# Reading a Binding Site: DUF3870 Domain-Containing Protein

How does a small helical protein hold on to a surface that is greasy in the middle and charged at the edges? The target is a bacterial DUF3870 domain-containing protein. Its site is built mostly from strands, where aliphatic and aromatic side chains lie close to acidic and basic ones, with a polar loop alongside. A binder has to fill the greasy part without stranding charge, and to answer the charged part with partners of opposite sign. The binder here is a minibinder of 81 residues.

All structures and all outcomes below, whether gains, losses or ties, are computed estimates, not measurements.

Target sequence: MYDKDTVYIVGHGRTSSDNAITHHYKIFFISFVVKIETTEIIDLECSATVDITKKFVHSLFIGKKLGEFDEEIEEEIKRRYFGSSQRAIIVAYKDGVKKFNECKQRYYDQ

Starting binder sequence: SLREMIVQTIEFIRRQVRFLGGNAEPEFQSYKERIRNAQTLEEIRAILLELRAMVANYSQEYVSIANVLLEIVDELIAEQQ

This is the structural model for those sequences.
């Protein structure tokens, strides 16, 4: 299904509220399929359960590059995703960039 | 809620396993139901340990996800002190 030149990674996003009355966690996961040489995200799925949310998050990342953290992607998330998981999505994206670069390092060191 | 967050996360892992050609649908359904019915954080923790062991058969990525859930539960147990 996916070409041999792709890798699969999962970005983890966890945040917490500093509300003095309540303490709660937001978590979010995004699985990415990424072309190792071009760094292009060719497929992804997030941990949301509502179809329109999954499709919307998919649209934010598909065709983008995971090789480095892109502040324009972060700003687009802030501007367009008003759900309570907004921050967790940004953290999951940042974690995905980190994991992809670790994976890429090992891929080429073989 | 905690239970809803955990069930949502288990569902995500289920979709990944199914997409990759795995067949553990009864196991994932059972974990979700047991989480929904758990009465204590300690019961939830035990279920998550079983989940972690099972998903290790598929990918260390899913073990990592289970570990995130366990960390949250352990923090909440510590806060009950």
């Amino acid at each position: 299904m996916y070409d041999k030149d792709t890798v699969y990674i999962v970005g983890h996003g966890r945040t917490s509220s500093d509300n003095a009355i309540t303490h709660h966690y937001k978590i979010f996961f995004i699985s990415f399929v990424v072309k190792i040489e071009t760094t292009e995200i060719i497929d992804l799925e997030c941990s949301a359960t509502v179809d329109i949310t999954k499709k919307f998050v998919h649209s934010l990342f598909i065709g983008k590059k995971l090789g480095e953290f892109d502040e324009e992607i972060e700003e687009e998330i802030k501007r367009r995703y008003f759900g309570s998981s907004q921050r967790a999505i940004i953290v999951a994206y940042k974690d995905g960039v980190k994991k992809f670069n670790e994976c890429k390092q090992r891929y080429y060191d073989q | 809620s905690l239970r809803e967050m955990i069930v949502q996360t288990i569902e995500f892992i289920r979709r990944q396993v199914r997409f990759l050609g795995g067949n553990a649908e009864p196991e994932f359904q059972s974990y979700k139901e047991r989480i929904r019915n758990a009465q204590t954080l300690e019961e939830i923790r035990a279920i998550l340990l079983e989940l972690r062991a099972m998903v290790a058969n598929y990918s260390q990525e899913y073990v990592s996800i289970a570990n995130v859930l366990l960390e949250i539960v352990d923090e909440l147990i510590a806060e009950q002190q």

Two binder helices do the work, helix 1 and helix 4. In the starting model, F12 on helix 1 lies against target residues V10, F29, C46 and S47, while R15 pairs with target E45. On helix 4, Y62 meets target Y8, I65 covers F29, and E71 and E75 form salt bridges with R14. Each trial changes the current lead, the best design so far by prediction.

## Trial 1: F12->Q

What happens when the phenylalanine at position 12, on helix 1, becomes glutamine?

Prediction: affinity is far lower, and the starting design remains the current lead. F12 packs against target V10, F29, C46 and S47. For Q12 the model finds no placement it can trust, so new contacts cannot be read. A likely reason is that a polar amide suits this greasy patch poorly.

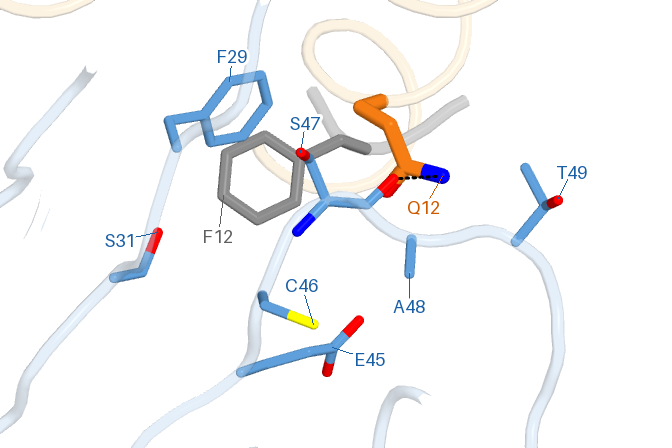
F12->Q, with the old side chain gray, the new one orange and target residues blue, including F29, C46 and S47. Dashes in these pictures mark polar contacts in a single prediction; the text follows the consensus of the predictions, so the two can differ.

## Trial 2: F12->D + I65->V

What if position 12 takes an aspartate while I65, on helix 4, is trimmed to valine?

Prediction: the pair is severely damaging, and the lead is unchanged. F12 has the contacts described above, and I65 packs on target F29. Neither new side chain is placed reliably. Burying a negative charge beside V10 and F29 is probably costly, though the trial does not separate the two substitutions.

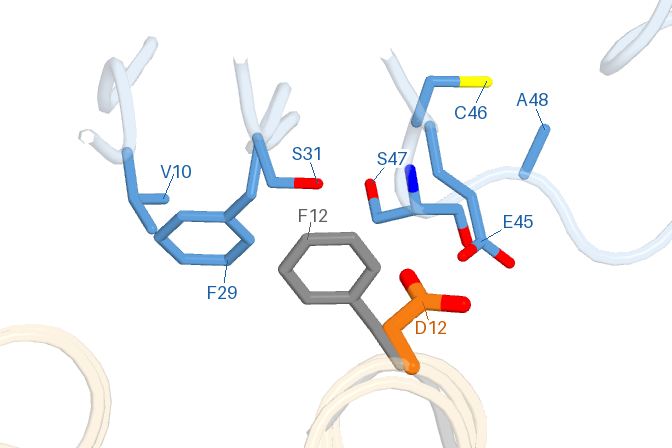
F12->D, with the variant laid onto the earlier design's pose, near target V10, F29, E45 and C46.

## Trial 3: Q8->N

Does it matter if Q8, on helix 1, is shortened to asparagine?

Prediction: the substitution is tolerated, with affinity about the same, and the lead stays. The side chain of Q8 hydrogen-bonds to the backbone of target S47 and rests on T49. N8 keeps only the T49 contact. The lost hydrogen bond therefore seems to contribute little to the score.

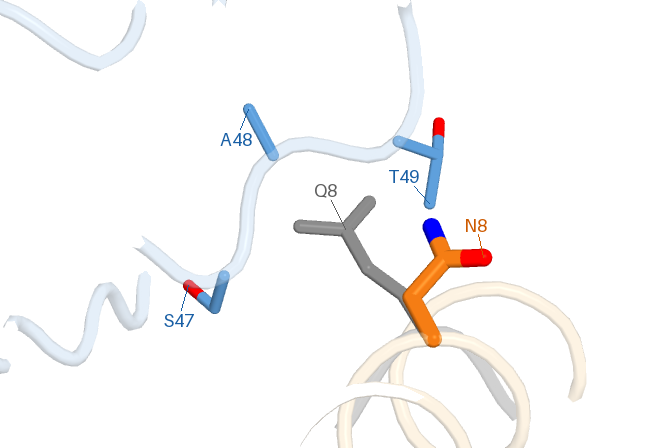
Q8->N, beside target S47, A48 and T49.

## Trial 4: D74->N

What does removing the negative charge at position 74, on helix 4, do?

Prediction: it is harmless, a near tie, and the lead is kept. Neither D74 nor N74 has a steady contact with the target, which fits the flat result.

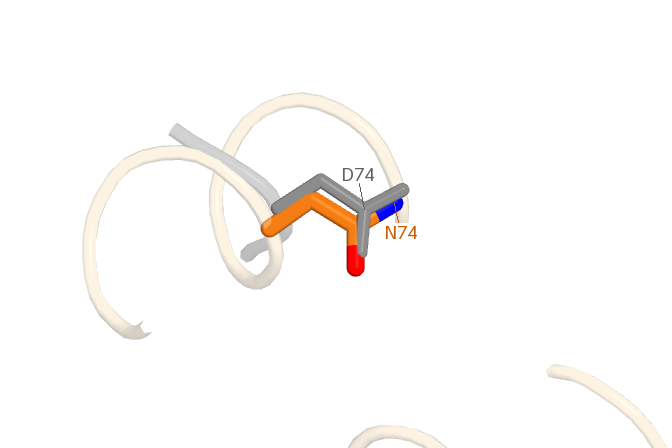
D74->N, with no target residue close enough to be drawn.

## Trial 5: T9->V + I72->W

Can helix 1 take a valine at position 9 while helix 4 takes a tryptophan at position 72?

Prediction: the combination is harmful, and the lead stands. V9 keeps the contact T9 has with target F29. I72 packs on R14 and Y25, whereas W72 packs on Y25 and I27, giving up R14. Tryptophan's bulk may fit less well here, but the two substitutions are not tested apart.

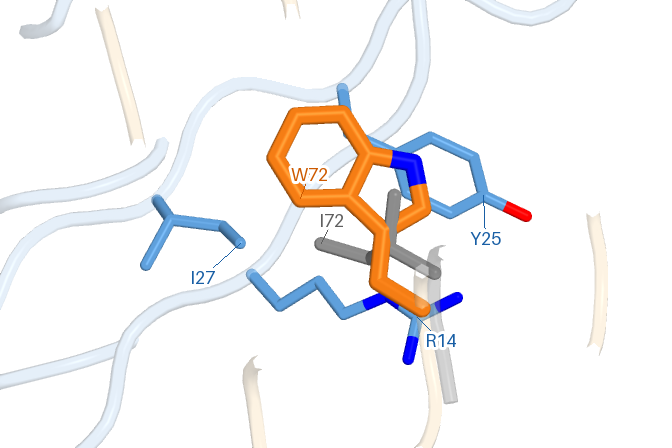
I72->W, near target R14, Y25 and I27.

## Trial 6: S64->Y

What if the small serine at position 64, on helix 4, becomes tyrosine?

Prediction: affinity is lower, and the lead does not change. S64 only grazes target H12, and Y64 has no dependable modelled position. The much larger ring may simply lack room.

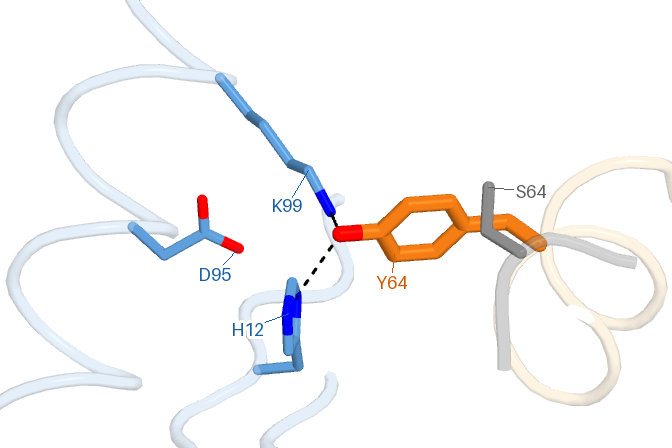
S64->Y, near target H12, D95 and K99.

## Trial 7: Q16->G + Y62->H + I65->V

What do three substitutions do together, one on helix 1 and two on helix 4?

Prediction: the trio is advantageous and becomes the current lead. Q16 hydrogen-bonds to target Y8, S31 and E45, and G16 gives all of that up, keeping a faint touch on Y8. H62 still packs on and hydrogen-bonds to Y8, as Y62 does, and V65 still covers F29. Elsewhere, S64 gains a hydrogen bond to H12 and V68 packs on H12. Those gains may outweigh the loss, but no single substitution can be credited.

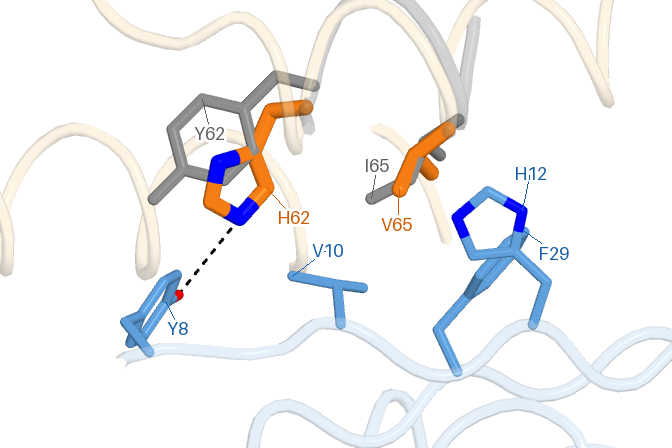
I65->V and Y62->H, near target Y8, V10, H12 and F29.

## Trial 8: F19->W + V65->W

Is there room for two tryptophans, one on each contacting helix?

Prediction: the pair is inferior by a wide margin, and the lead holds. F19 packs on target Y2 and Y8, and V65 on F29. Neither tryptophan is modelled with confidence. Excess bulk is a plausible cause, at one position or both.

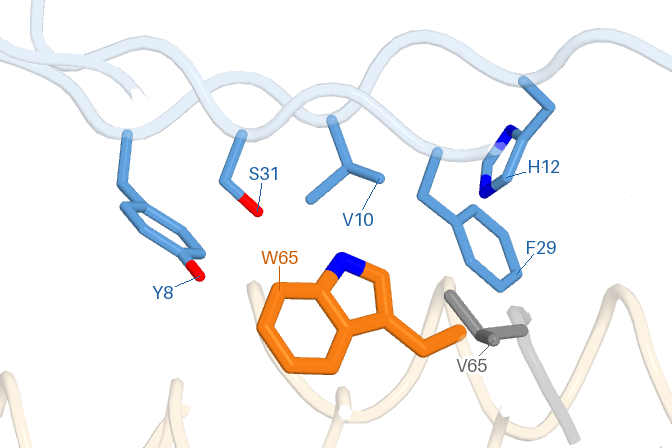
V65->W, near target Y8, V10, H12, F29 and S31.

## Trial 9: F19->I + E61->Y + E71->L

What if helix 1 loses an aromatic ring while helix 4 loses two acidic side chains?

Prediction: affinity is far lower, and the lead is retained. I19 keeps target Y2 but not Y8. Y61 packs on Y8, where E61 makes only light contacts, and F12 gains S31. L71 gives up the salt bridge E71 makes with R14. Leaving that positive charge without this partner may hurt, but the blame cannot be divided.

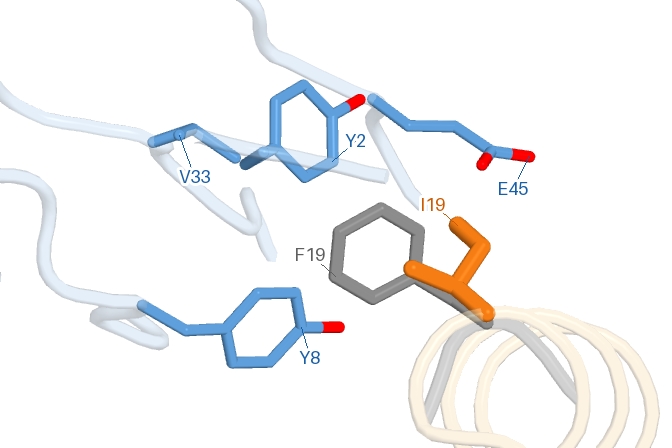
F19->I, near target Y2, Y8, V33 and E45.

## Trial 10: F12->L + L20->N + E61->H

Can leucine stand in for F12 while positions 20 and 61 turn to asparagine and histidine?

Prediction: the set is strongly damaging, and the lead remains. L12 keeps target F29 but loses V10, C46 and S47, though its backbone gains a hydrogen bond to Y8. N20 loses the packing L20 has on Y8. H61 gains I9, K99 and the backbone of V10. Nearby, R15 loses its packing on E45 and its bond to the C46 backbone. Less greasy surface at positions 12 and 20 may explain the drop, without showing which matters more.

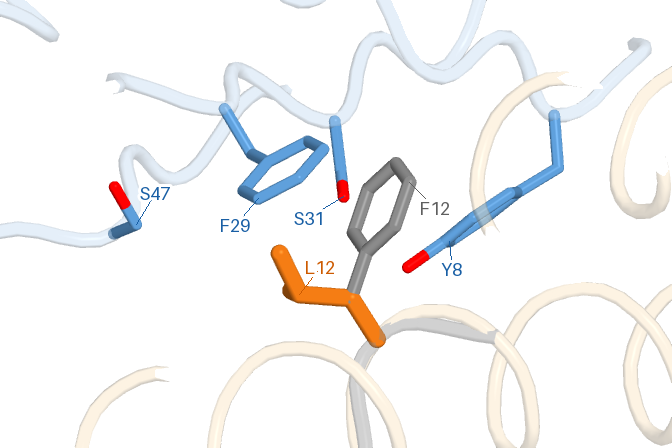
F12->L, with the old binder laid onto the new pose, near target Y8, F29, S31 and S47.

## Trial 11: E61->P + I72->V

What does helix 4 make of a proline at position 61 and a valine at position 72?

Prediction: the pair is tolerated, affinity is about level, and the lead stays put. P61 packs on target Y8 and V10, which E61 only brushes. V72 keeps the R14 and Y25 contacts of I72. The similar contacts at position 72 fit a small net effect.

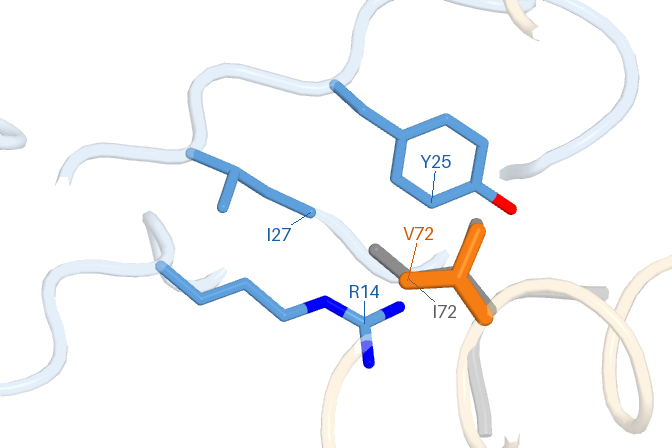
I72->V, near target R14, Y25 and I27.

## Trial 12: F12->V

Is a smaller greasy side chain enough at position 12?

Prediction: it is not, with affinity far lower and the lead unchanged. V12 keeps target F29 but loses V10, C46 and S47. R15 also loses its packing on E45 and its bond to the C46 backbone, and H62 loses its hydrogen bond to Y8. Since V12 is still greasy, the missing size and ring are the likely problem.

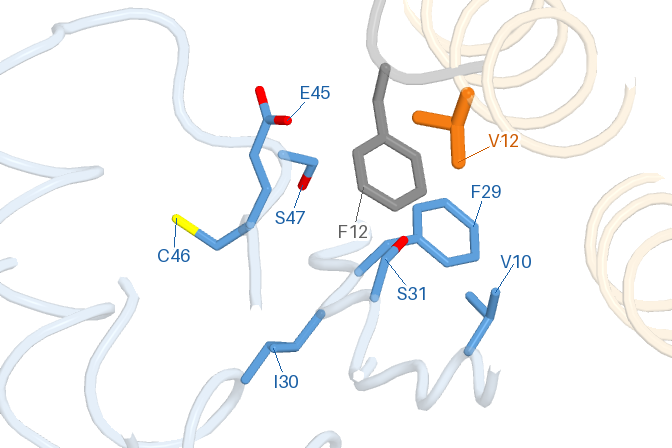
F12->V, near target V10, F29, E45, C46 and S47.

## Trial 13: F19->R

What if the aromatic ring at position 19, on helix 1, gives way to a positive charge?

Prediction: the substitution is helpful and gives a new current lead. F19 packs on target Y2 and Y8. R19 instead hydrogen-bonds to Y2, forms salt bridges with D43 and E45, and packs on E45. Opposite charges meeting is the probable reason, and here one substitution stands alone.

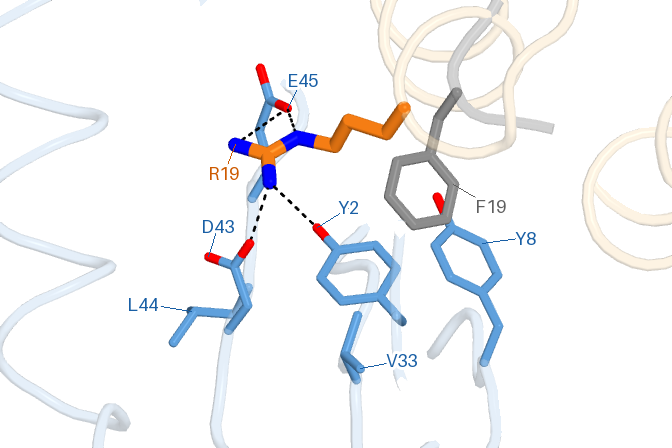
F19->R, near target Y2, Y8, D43 and E45.

## Trial 14: T9->S + E61->P

What happens when position 9 shrinks to serine and position 61 becomes proline?

Prediction: the pair is superior by the score and is carried forward as the lead. S9 only skims target F29, where T9 packs. P61 keeps the Y8 and V10 contacts of E61. S64 loses its hydrogen bond to H12, and I72 its packing on I27. The contacts do not explain the gain, and neither substitution can claim it.

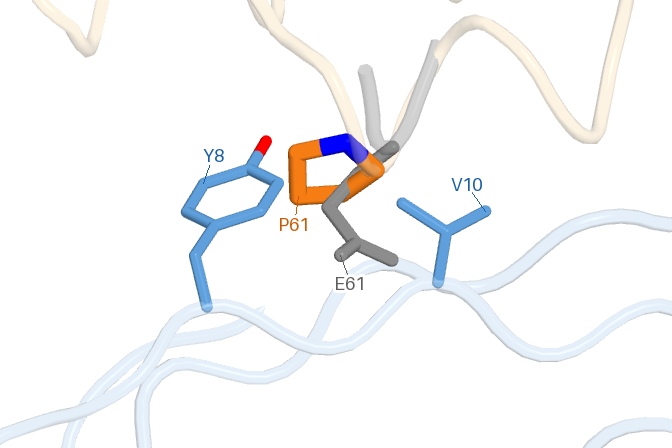
E61->P, near target Y8 and V10.

## Trial 15: S1->P

Does the first residue, in a loop, care about becoming proline?

Prediction: the change is neutral, and the lead stays. S1 has no steady target contact, and P1 makes only a passing one with H24, in keeping with the flat result.

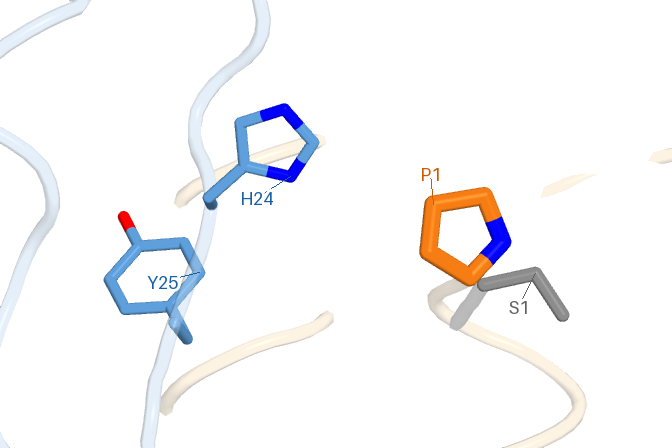
S1->P, near target H24 and Y25.

## Trial 16: V68->F

Would a larger greasy side chain at position 68, on helix 4, do better?

Prediction: it is harmful, and the lead is kept. F68 holds the target contacts of V68, with H12, I27 and F29, and adds R14. The contact list does not account for the drop; crowding by the larger ring is only a possibility.

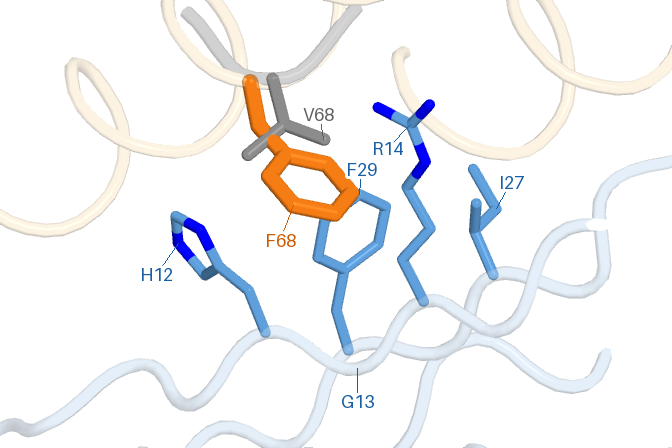
V68->F, near target H12, R14, I27 and F29.

## Trial 17: R15->Q + L20->D + I72->V

What if helix 1 loses a positive charge and gains a negative one, while helix 4 takes valine at position 72?

Prediction: the set is severely damaging, and the lead stands. R15 forms a salt bridge with target E45 and bonds to the backbones of C46 and A48. L20 packs on Y2 and Y8, and I72 on R14. None of the replacements is placed convincingly. Losing the charge that faces E45 is a plausible cause, but the three changes are not separated.

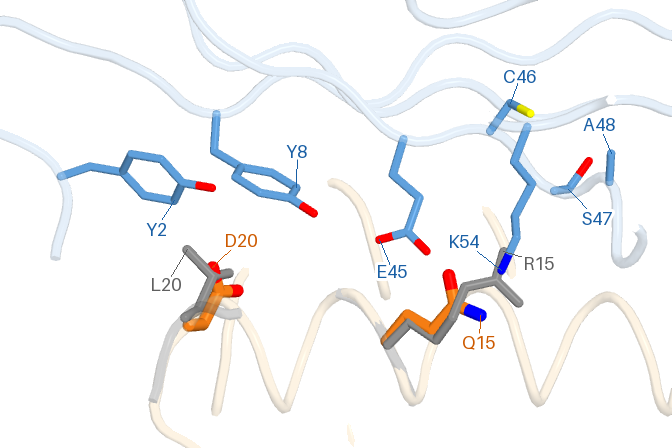
R15->Q and L20->D, with the variant laid onto the earlier design's pose, near target Y2, Y8, E45, C46 and K54.

## The best design and what the target wants

The design from Trial 14 is the overall best, with predicted affinity far higher than the starting design's.

Final binder sequence: SLREMIVQSIEFIRRGVRRLGGNAEPEFQSYKERIRNAQTLEEIRAILLELRAMVANYSQPHVSVANVLLEIVDELIAEQQ

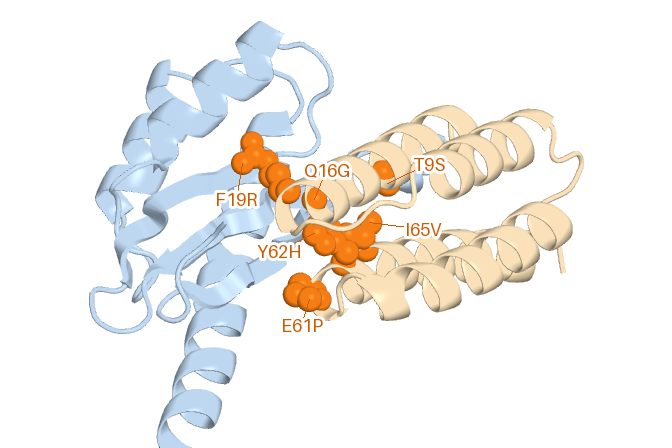
The whole final complex, with the target pale blue, the binder pale orange, and the side chains that differ from the start as orange spheres.

The predictions favor a large aromatic side chain at position 12, against target V10, F29 and C46. Glutamine and valine fail there on their own, and aspartate and leucine fail in company. Beside it, the acidic residues D43 and E45 call for positive charge. Arginine at 19 is supported by a trial of its own; arginine at 15 makes fitting contacts, but its replacement is tested only alongside other changes.

Position 20 appears to want a greasy side chain facing Y2 and Y8, since both polar replacements sit in failing sets. On helix 4, compact side chains are preferred: serine over tyrosine at 64, and valine over phenylalanine at 68. Valine at 65 and histidine at 62 belong to a favorable set, and proline at 61 to one favorable and one neutral pair, so their separate worth is open. At 72, isoleucine or valine looks safer than tryptophan. E75 offers target R14 an opposite charge, though no trial tests it.

What to avoid, by these predictions, is polarity or lost bulk at position 12 and oversized rings at 64 and 68. Positions 1, 8 and 74 tolerate the single changes tried, so they offer little leverage.